Designing a nanobody against a Paenibacillus dehydratase

The site on this target, a putative pterin-4-alpha-carbinolamine dehydratase from Paenibacillus, asks a binder to handle mixed chemistry in a small space. A helix and a neighbouring strand present nonpolar surface alongside acidic side chains, and covering the former risks stripping water from the latter.

The target sequence is: MAAANKLSYDQVAVKLAGLNGWNLRDERTIEKTYECRDFKTAIDFVRRVADVAESLKHHPFIKVDDRRVTMQLSTHDAGGLTDLDFTSAVQYDGVLPVA

The starting nanobody (VHH) is: QVQLVESGGGLVQPGGSLRLSCAASGFSLADYNLAFIGWFRQAPGQGLEAVAAILLSEPSTYYADSVKGRFTISRDNSKNTLYLQMNSLRAEDTAVYYCAALRRVSRRPGDLEYYWGQGTLVTVSS

Residues are numbered sequentially along each chain, without an antibody numbering scheme. No experiment stands behind these structures or binding outcomes; all are computed predictions. Each design is made from, and compared with, the parent sequence, meaning the best one up to that point.

The first change, L112V, shortens a leucine in the binder's CDR3 loop that rests against target Tyr9. Introducing it decreases the predicted affinity, and the parent sequence stays. The model cannot place the variant reliably, so its contacts are unknown. Valine branches at the beta carbon, right beside the backbone, and that shape may fit poorly here.

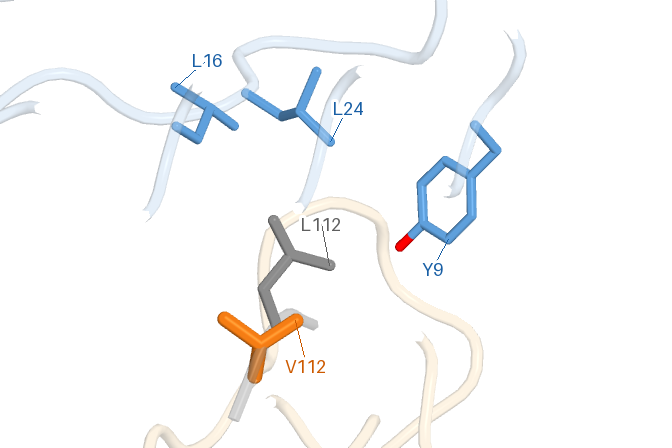
L112V is shown with the old side chain in gray, the new one in orange, and target Tyr9, Leu16 and Leu24 in blue. Dashes in these pictures mark polar contacts in a single prediction; only those that persist from model to model count as bonds in the text.

L112N replaces the same leucine, next to target Tyr9, with a polar residue. Following this change, the modelled complex is about equally stable, and leucine is retained. Asn112 only grazes Tyr9, while binder Arg104 now leans on that ring. Asparagine branches at the same point as leucine, which, with the added contact, may explain why it is tolerated.

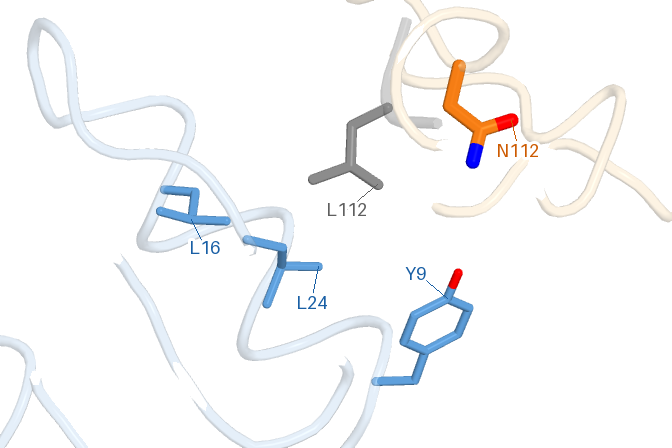
L112N is shown with target Tyr9, Leu16 and Leu24.

F36M exchanges a CDR1 ring lying on target Ala13 and Val14 for a flexible chain. What it does is sharply reduce predicted binding. No dependable bound arrangement emerges. A broad, rigid ring probably covers these small helix side chains in a way methionine cannot.

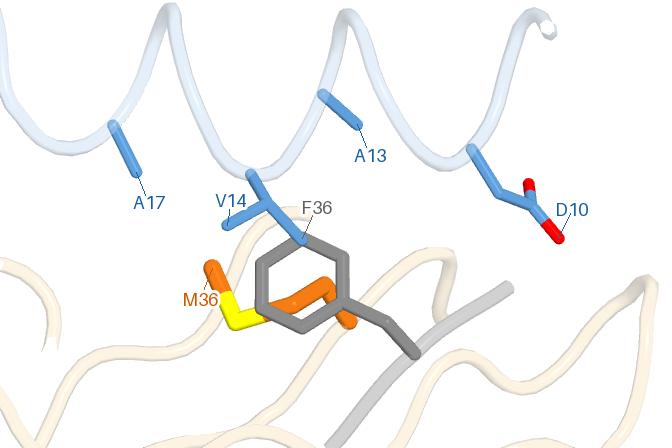
F36M is shown with target Asp10, Ala13, Val14 and Ala17.

S57R alters a CDR2 serine that hydrogen-bonds to target Ser8 and Asp10, with a backbone hydrogen bond to Asp10 as well. Introducing it increases the predicted affinity, and it enters the parent sequence. Arg57 forms a salt bridge with Asp10. Nearby, binder Glu58 takes over the hydrogen bond to Ser8, though it also comes close to the like-charged Asp10, and binder Pro59 leaves target Gln11. The new charge pair plausibly outweighs those costs.

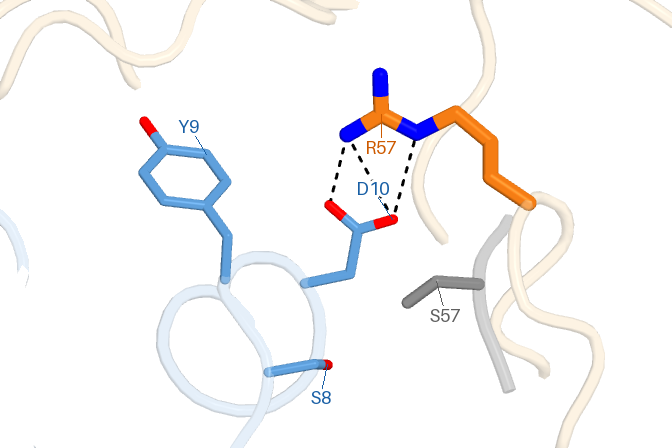
S57R is shown with target Ser8, Tyr9 and Asp10.

R57E reverses the charge of the binder residue now paired with target Asp10. Following this change, the complex is predicted to be far less stable, so Arg57 stays. The variant has no trustworthy placement on the target. Repulsion is the likely cause, since the new carboxylate would face Asp10 with binder Glu58 already alongside.

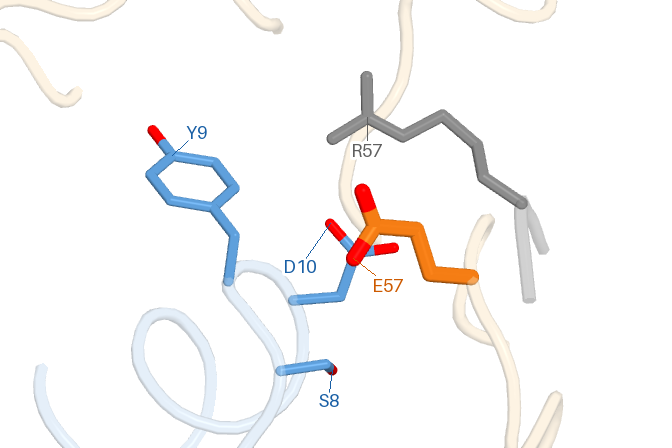
R57E is shown with target Ser8, Tyr9 and Asp10.

A35V enlarges a CDR1 alanine that only brushes target Asp10. Its effect is to cut predicted binding severely. Val35 does press against Asp10, but binder Pro109 loses its packing against target Leu24, as does binder Tyr114 against target Ala13. The extra bulk may nudge the nanobody away from more useful contacts.

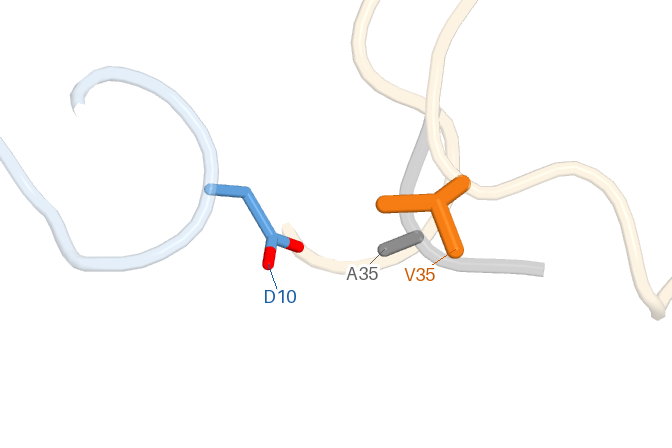
A35V is shown with target Asp10.

R107A trims a CDR3 arginine that makes only glancing contact with target Tyr9. Introducing it greatly decreases the computed affinity, and the model finds no convincing complex. So slight a contact does not explain the loss. The arginine might support the loop's shape or offer general attraction to an acidic surface.

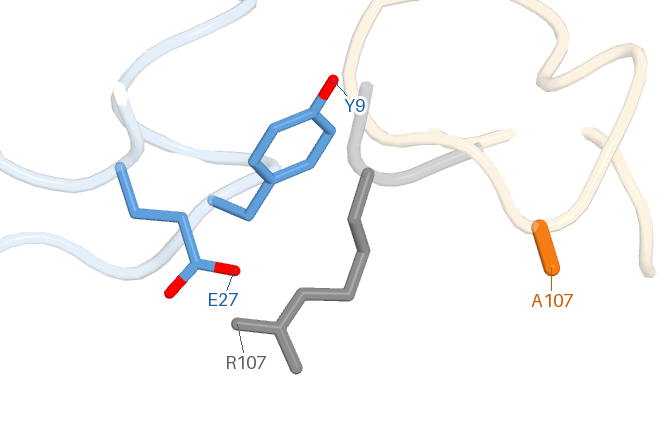
R107A is shown with target Tyr9 and Glu27, with the variant overlaid on the parent's bound position.

G110V adds a side chain at a CDR3 position that has no lasting contact with the target. Following this change, the modelled complex is more stable, and Val110 joins Arg57 in the parent sequence. The valine sits against Leu24 and Asp26 on the target's strand. Binder Pro109 trades Leu24 for target Glu27 and gains a backbone hydrogen bond to target Tyr9, while binder Leu112 now reaches Leu24. Valine probably both covers exposed surface and restrains a loop that glycine leaves mobile.

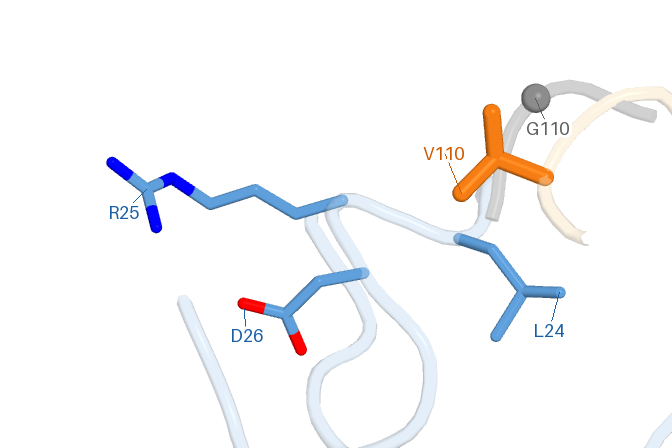
G110V is shown with target Leu24, Arg25 and Asp26, with the old binder overlaid on the new bound position.

R104L puts a nonpolar residue in place of a CDR3 arginine that lies against target Tyr9 and forms a salt bridge with target Asp10. What it does is boost predicted binding, and it is carried forward too. Leu104 hardly meets Tyr9 and the salt bridge is gone, so the contacts do not account for the gain. Perhaps, with binder Arg57 already serving Asp10, another arginine there costs more in lost hydration than it returns.

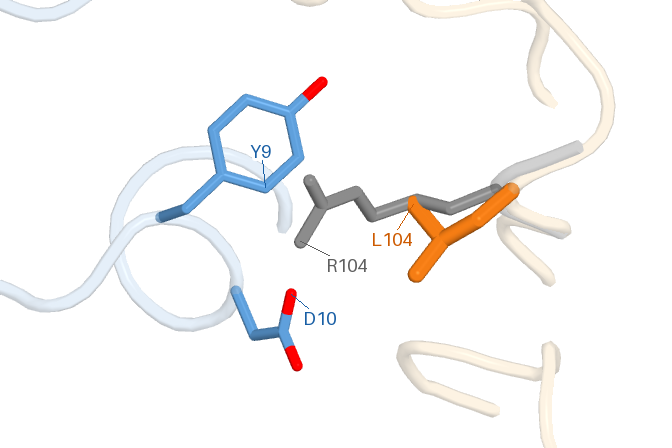
R104L is shown with target Tyr9 and Asp10.

F36H swaps the binder's phenyl ring over target Ala13 and Val14 for a smaller, polar ring. Introducing it lowers the expected affinity by a wide margin, leaving no well-defined binding geometry. Taken with the methionine result, this suggests that the patch needs a side chain that is both flat and hydrophobic.

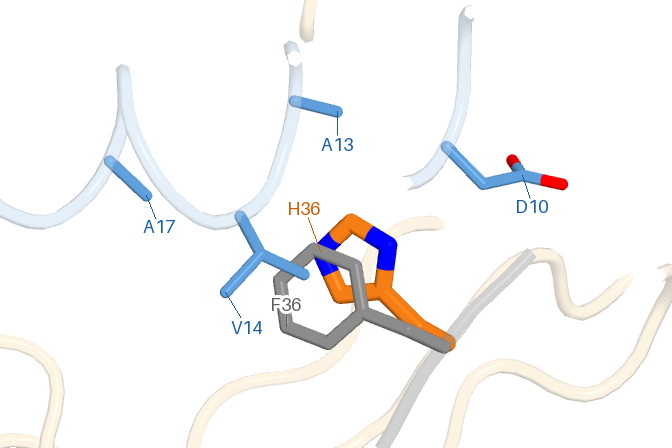
F36H is shown with target Asp10, Ala13, Val14 and Ala17.

L112M changes the CDR3 leucine that by now contacts target Tyr9, Leu16 and Leu24. Following it, the complex has much the same predicted stability, and the parent sequence is unchanged. Met112 keeps those partners and adds target Ala13. Binder Ala35 and Leu104 settle against target Asp10 and Tyr9, respectively, while binder Pro109 loses target Glu27. The flexible chain seems to fit, but a wider spread of contacts need not mean a better design.

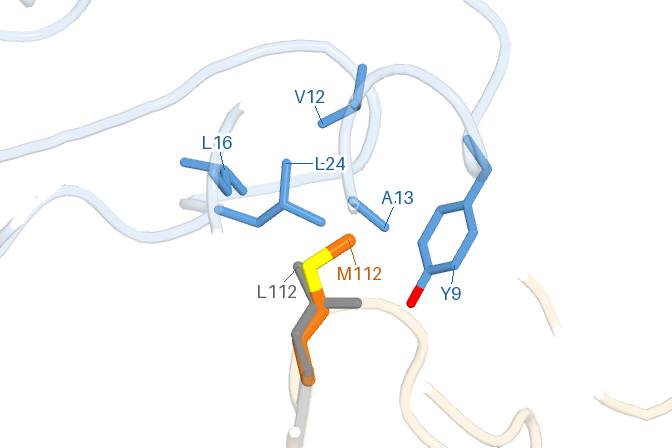
L112M is shown with target Tyr9, Val12, Ala13, Leu16 and Leu24.

A35Y places a large aromatic group where the binder's alanine just reaches target Asp10. The result is a steep drop in predicted binding, with no reliable structure for the complex. Since valine also fares badly, this position probably has little room to spare.

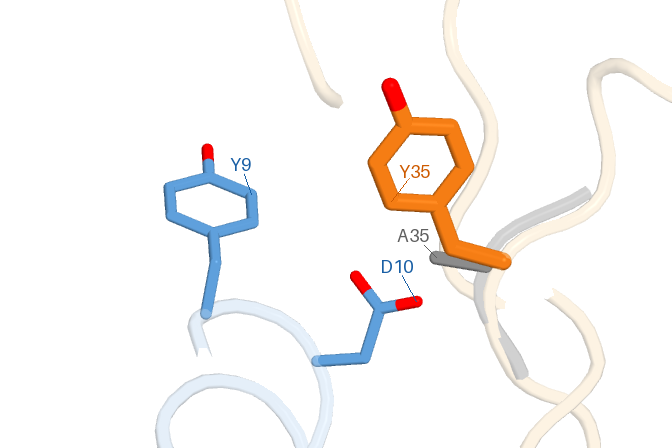
A35Y is shown with target Tyr9 and Asp10, with the variant overlaid on the parent's bound position.

L112I moves the branch point of the binder side chain nestled among target Tyr9, Leu16 and Leu24. Introducing it decreases the predicted affinity. Of those partners, Ile112 keeps only Leu24. Isoleucine and valine both lose ground where asparagine and methionine do not, which points to beta branching as the likely problem.

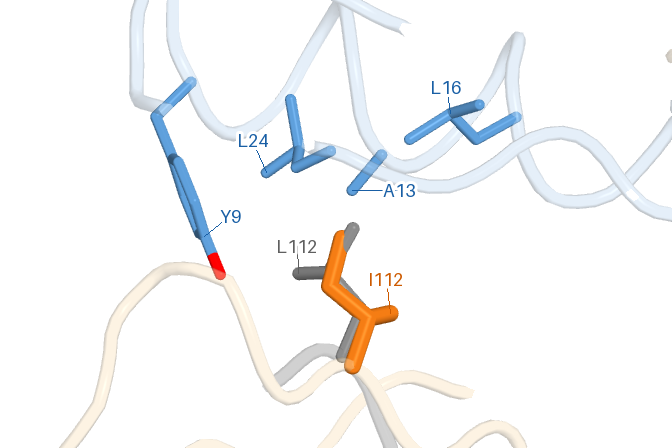
L112I is shown with target Tyr9, Ala13, Leu16 and Leu24.

L55R brings a positive charge to a CDR2 position where leucine lies across target Asp10, Gln11 and Val14. Following this change, the computed complex is much less stable, and its geometry is uncertain. Despite the nearby acid, the position seems to need a compact nonpolar group against Val14.

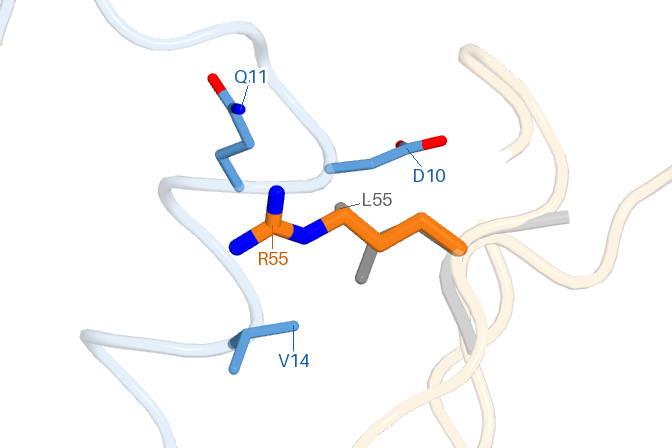
L55R is shown with target Asp10, Gln11 and Val14, with the variant overlaid on the parent's bound position.

L55W replaces that same leucine, on target Asp10, Gln11 and Val14, with an indole ring. What it does is greatly reduce predicted binding. Again the model settles on no clear arrangement. Hydrophobic character alone appears insufficient, and both replacements may simply be too large.

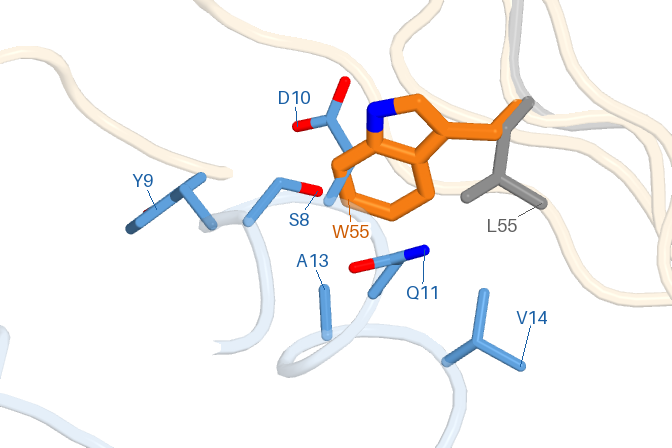
L55W is shown with target residues including Asp10, Gln11 and Val14, with the variant overlaid on the parent's bound position.

V110I lengthens the binder valine resting on target Leu24 and Asp26. Introducing it leaves the predicted affinity essentially unchanged, so valine stays. Ile110 touches the same residues, suggesting that the extra carbon is accommodated but finds little more to cover.

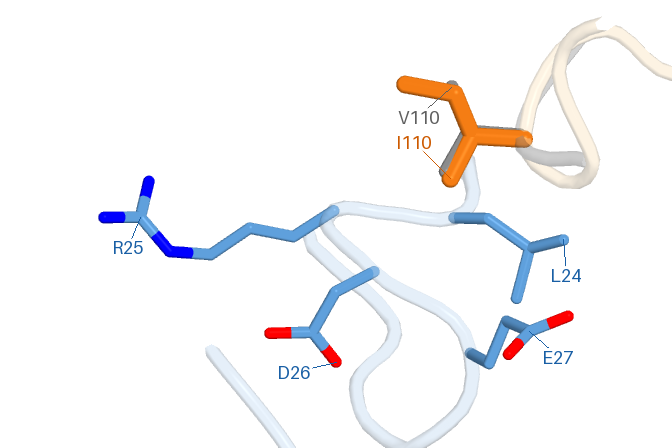
V110I is shown with target Leu24, Arg25, Asp26 and Glu27.

P109W replaces the CDR3 proline that contacts target Glu27 and makes a backbone hydrogen bond to target Tyr9. Following this change, the modelled complex is far less stable. Trp109 merely skims Tyr9. Binder Phe40 and Leu55 lose their contacts with target Gly18 and Val14, respectively, and binder Glu58 approaches the negative charge of target Asp10. Proline probably holds a loop shape that helps seat the whole interface.

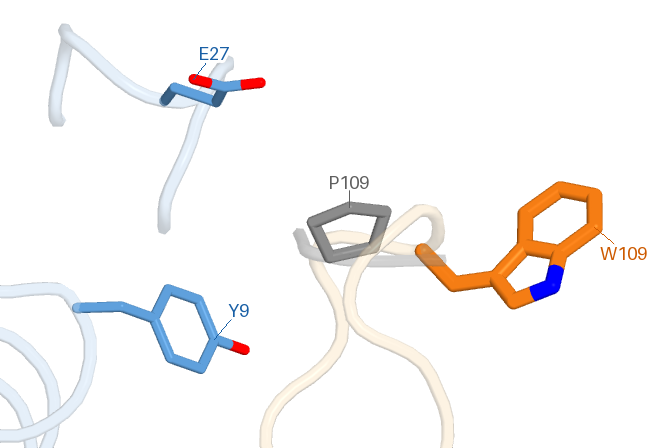
P109W is shown with target Tyr9 and Glu27.

The best design overall is S57R+G110V+R104L. It is predicted to bind far better than the starting nanobody, and its interface is modelled with confidence.

Its sequence is: QVQLVESGGGLVQPGGSLRLSCAASGFSLADYNLAFIGWFRQAPGQGLEAVAAILLREPSTYYADSVKGRFTISRDNSKNTLYLQMNSLRAEDTAVYYCAALRLVSRRPVDLEYYWGQGTLVTVSS

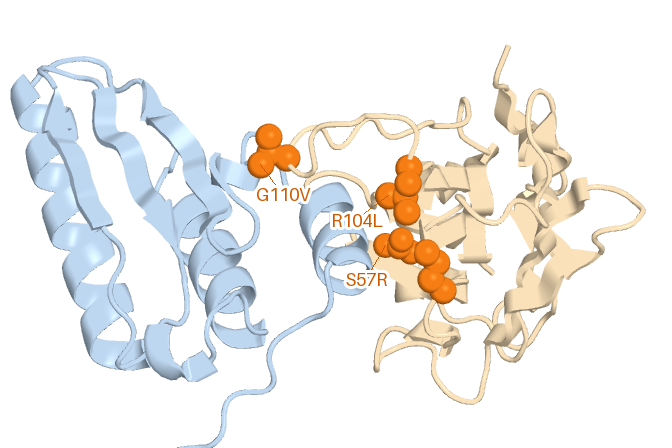
The final complex is shown with the target in pale blue, the binder in pale orange, and the side chains changed by S57R+G110V+R104L as orange spheres.

The predictions favor a binder that covers the target's helix with closely fitted nonpolar side chains: Phe36 over target Ala13 and Val14, Leu55 against target Asp10, Gln11 and Val14, and a small Ala35 beside them. Binder Phe40, Leu48, Ala53, Tyr114 and Trp116 also line the helix, though no design tests them. Target Asp10 is best met by a positive charge at binder position 57, with binder Glu58 hydrogen-bonding to target Ser8, whereas binder position 104 does better with leucine than with another arginine.

Toward the target's strand, the predictions favor a CDR3 with proline at 109, valine or isoleucine at 110, and leucine at 112, where methionine and asparagine are each tolerated in the parent tested. Binder Arg107 is worth keeping despite its slight contact. The changes they disfavor in the binder are added bulk at 35 or 55, a flexible or polar substitute at 36, a negative charge at 57, tryptophan at 109 and beta branching at 112.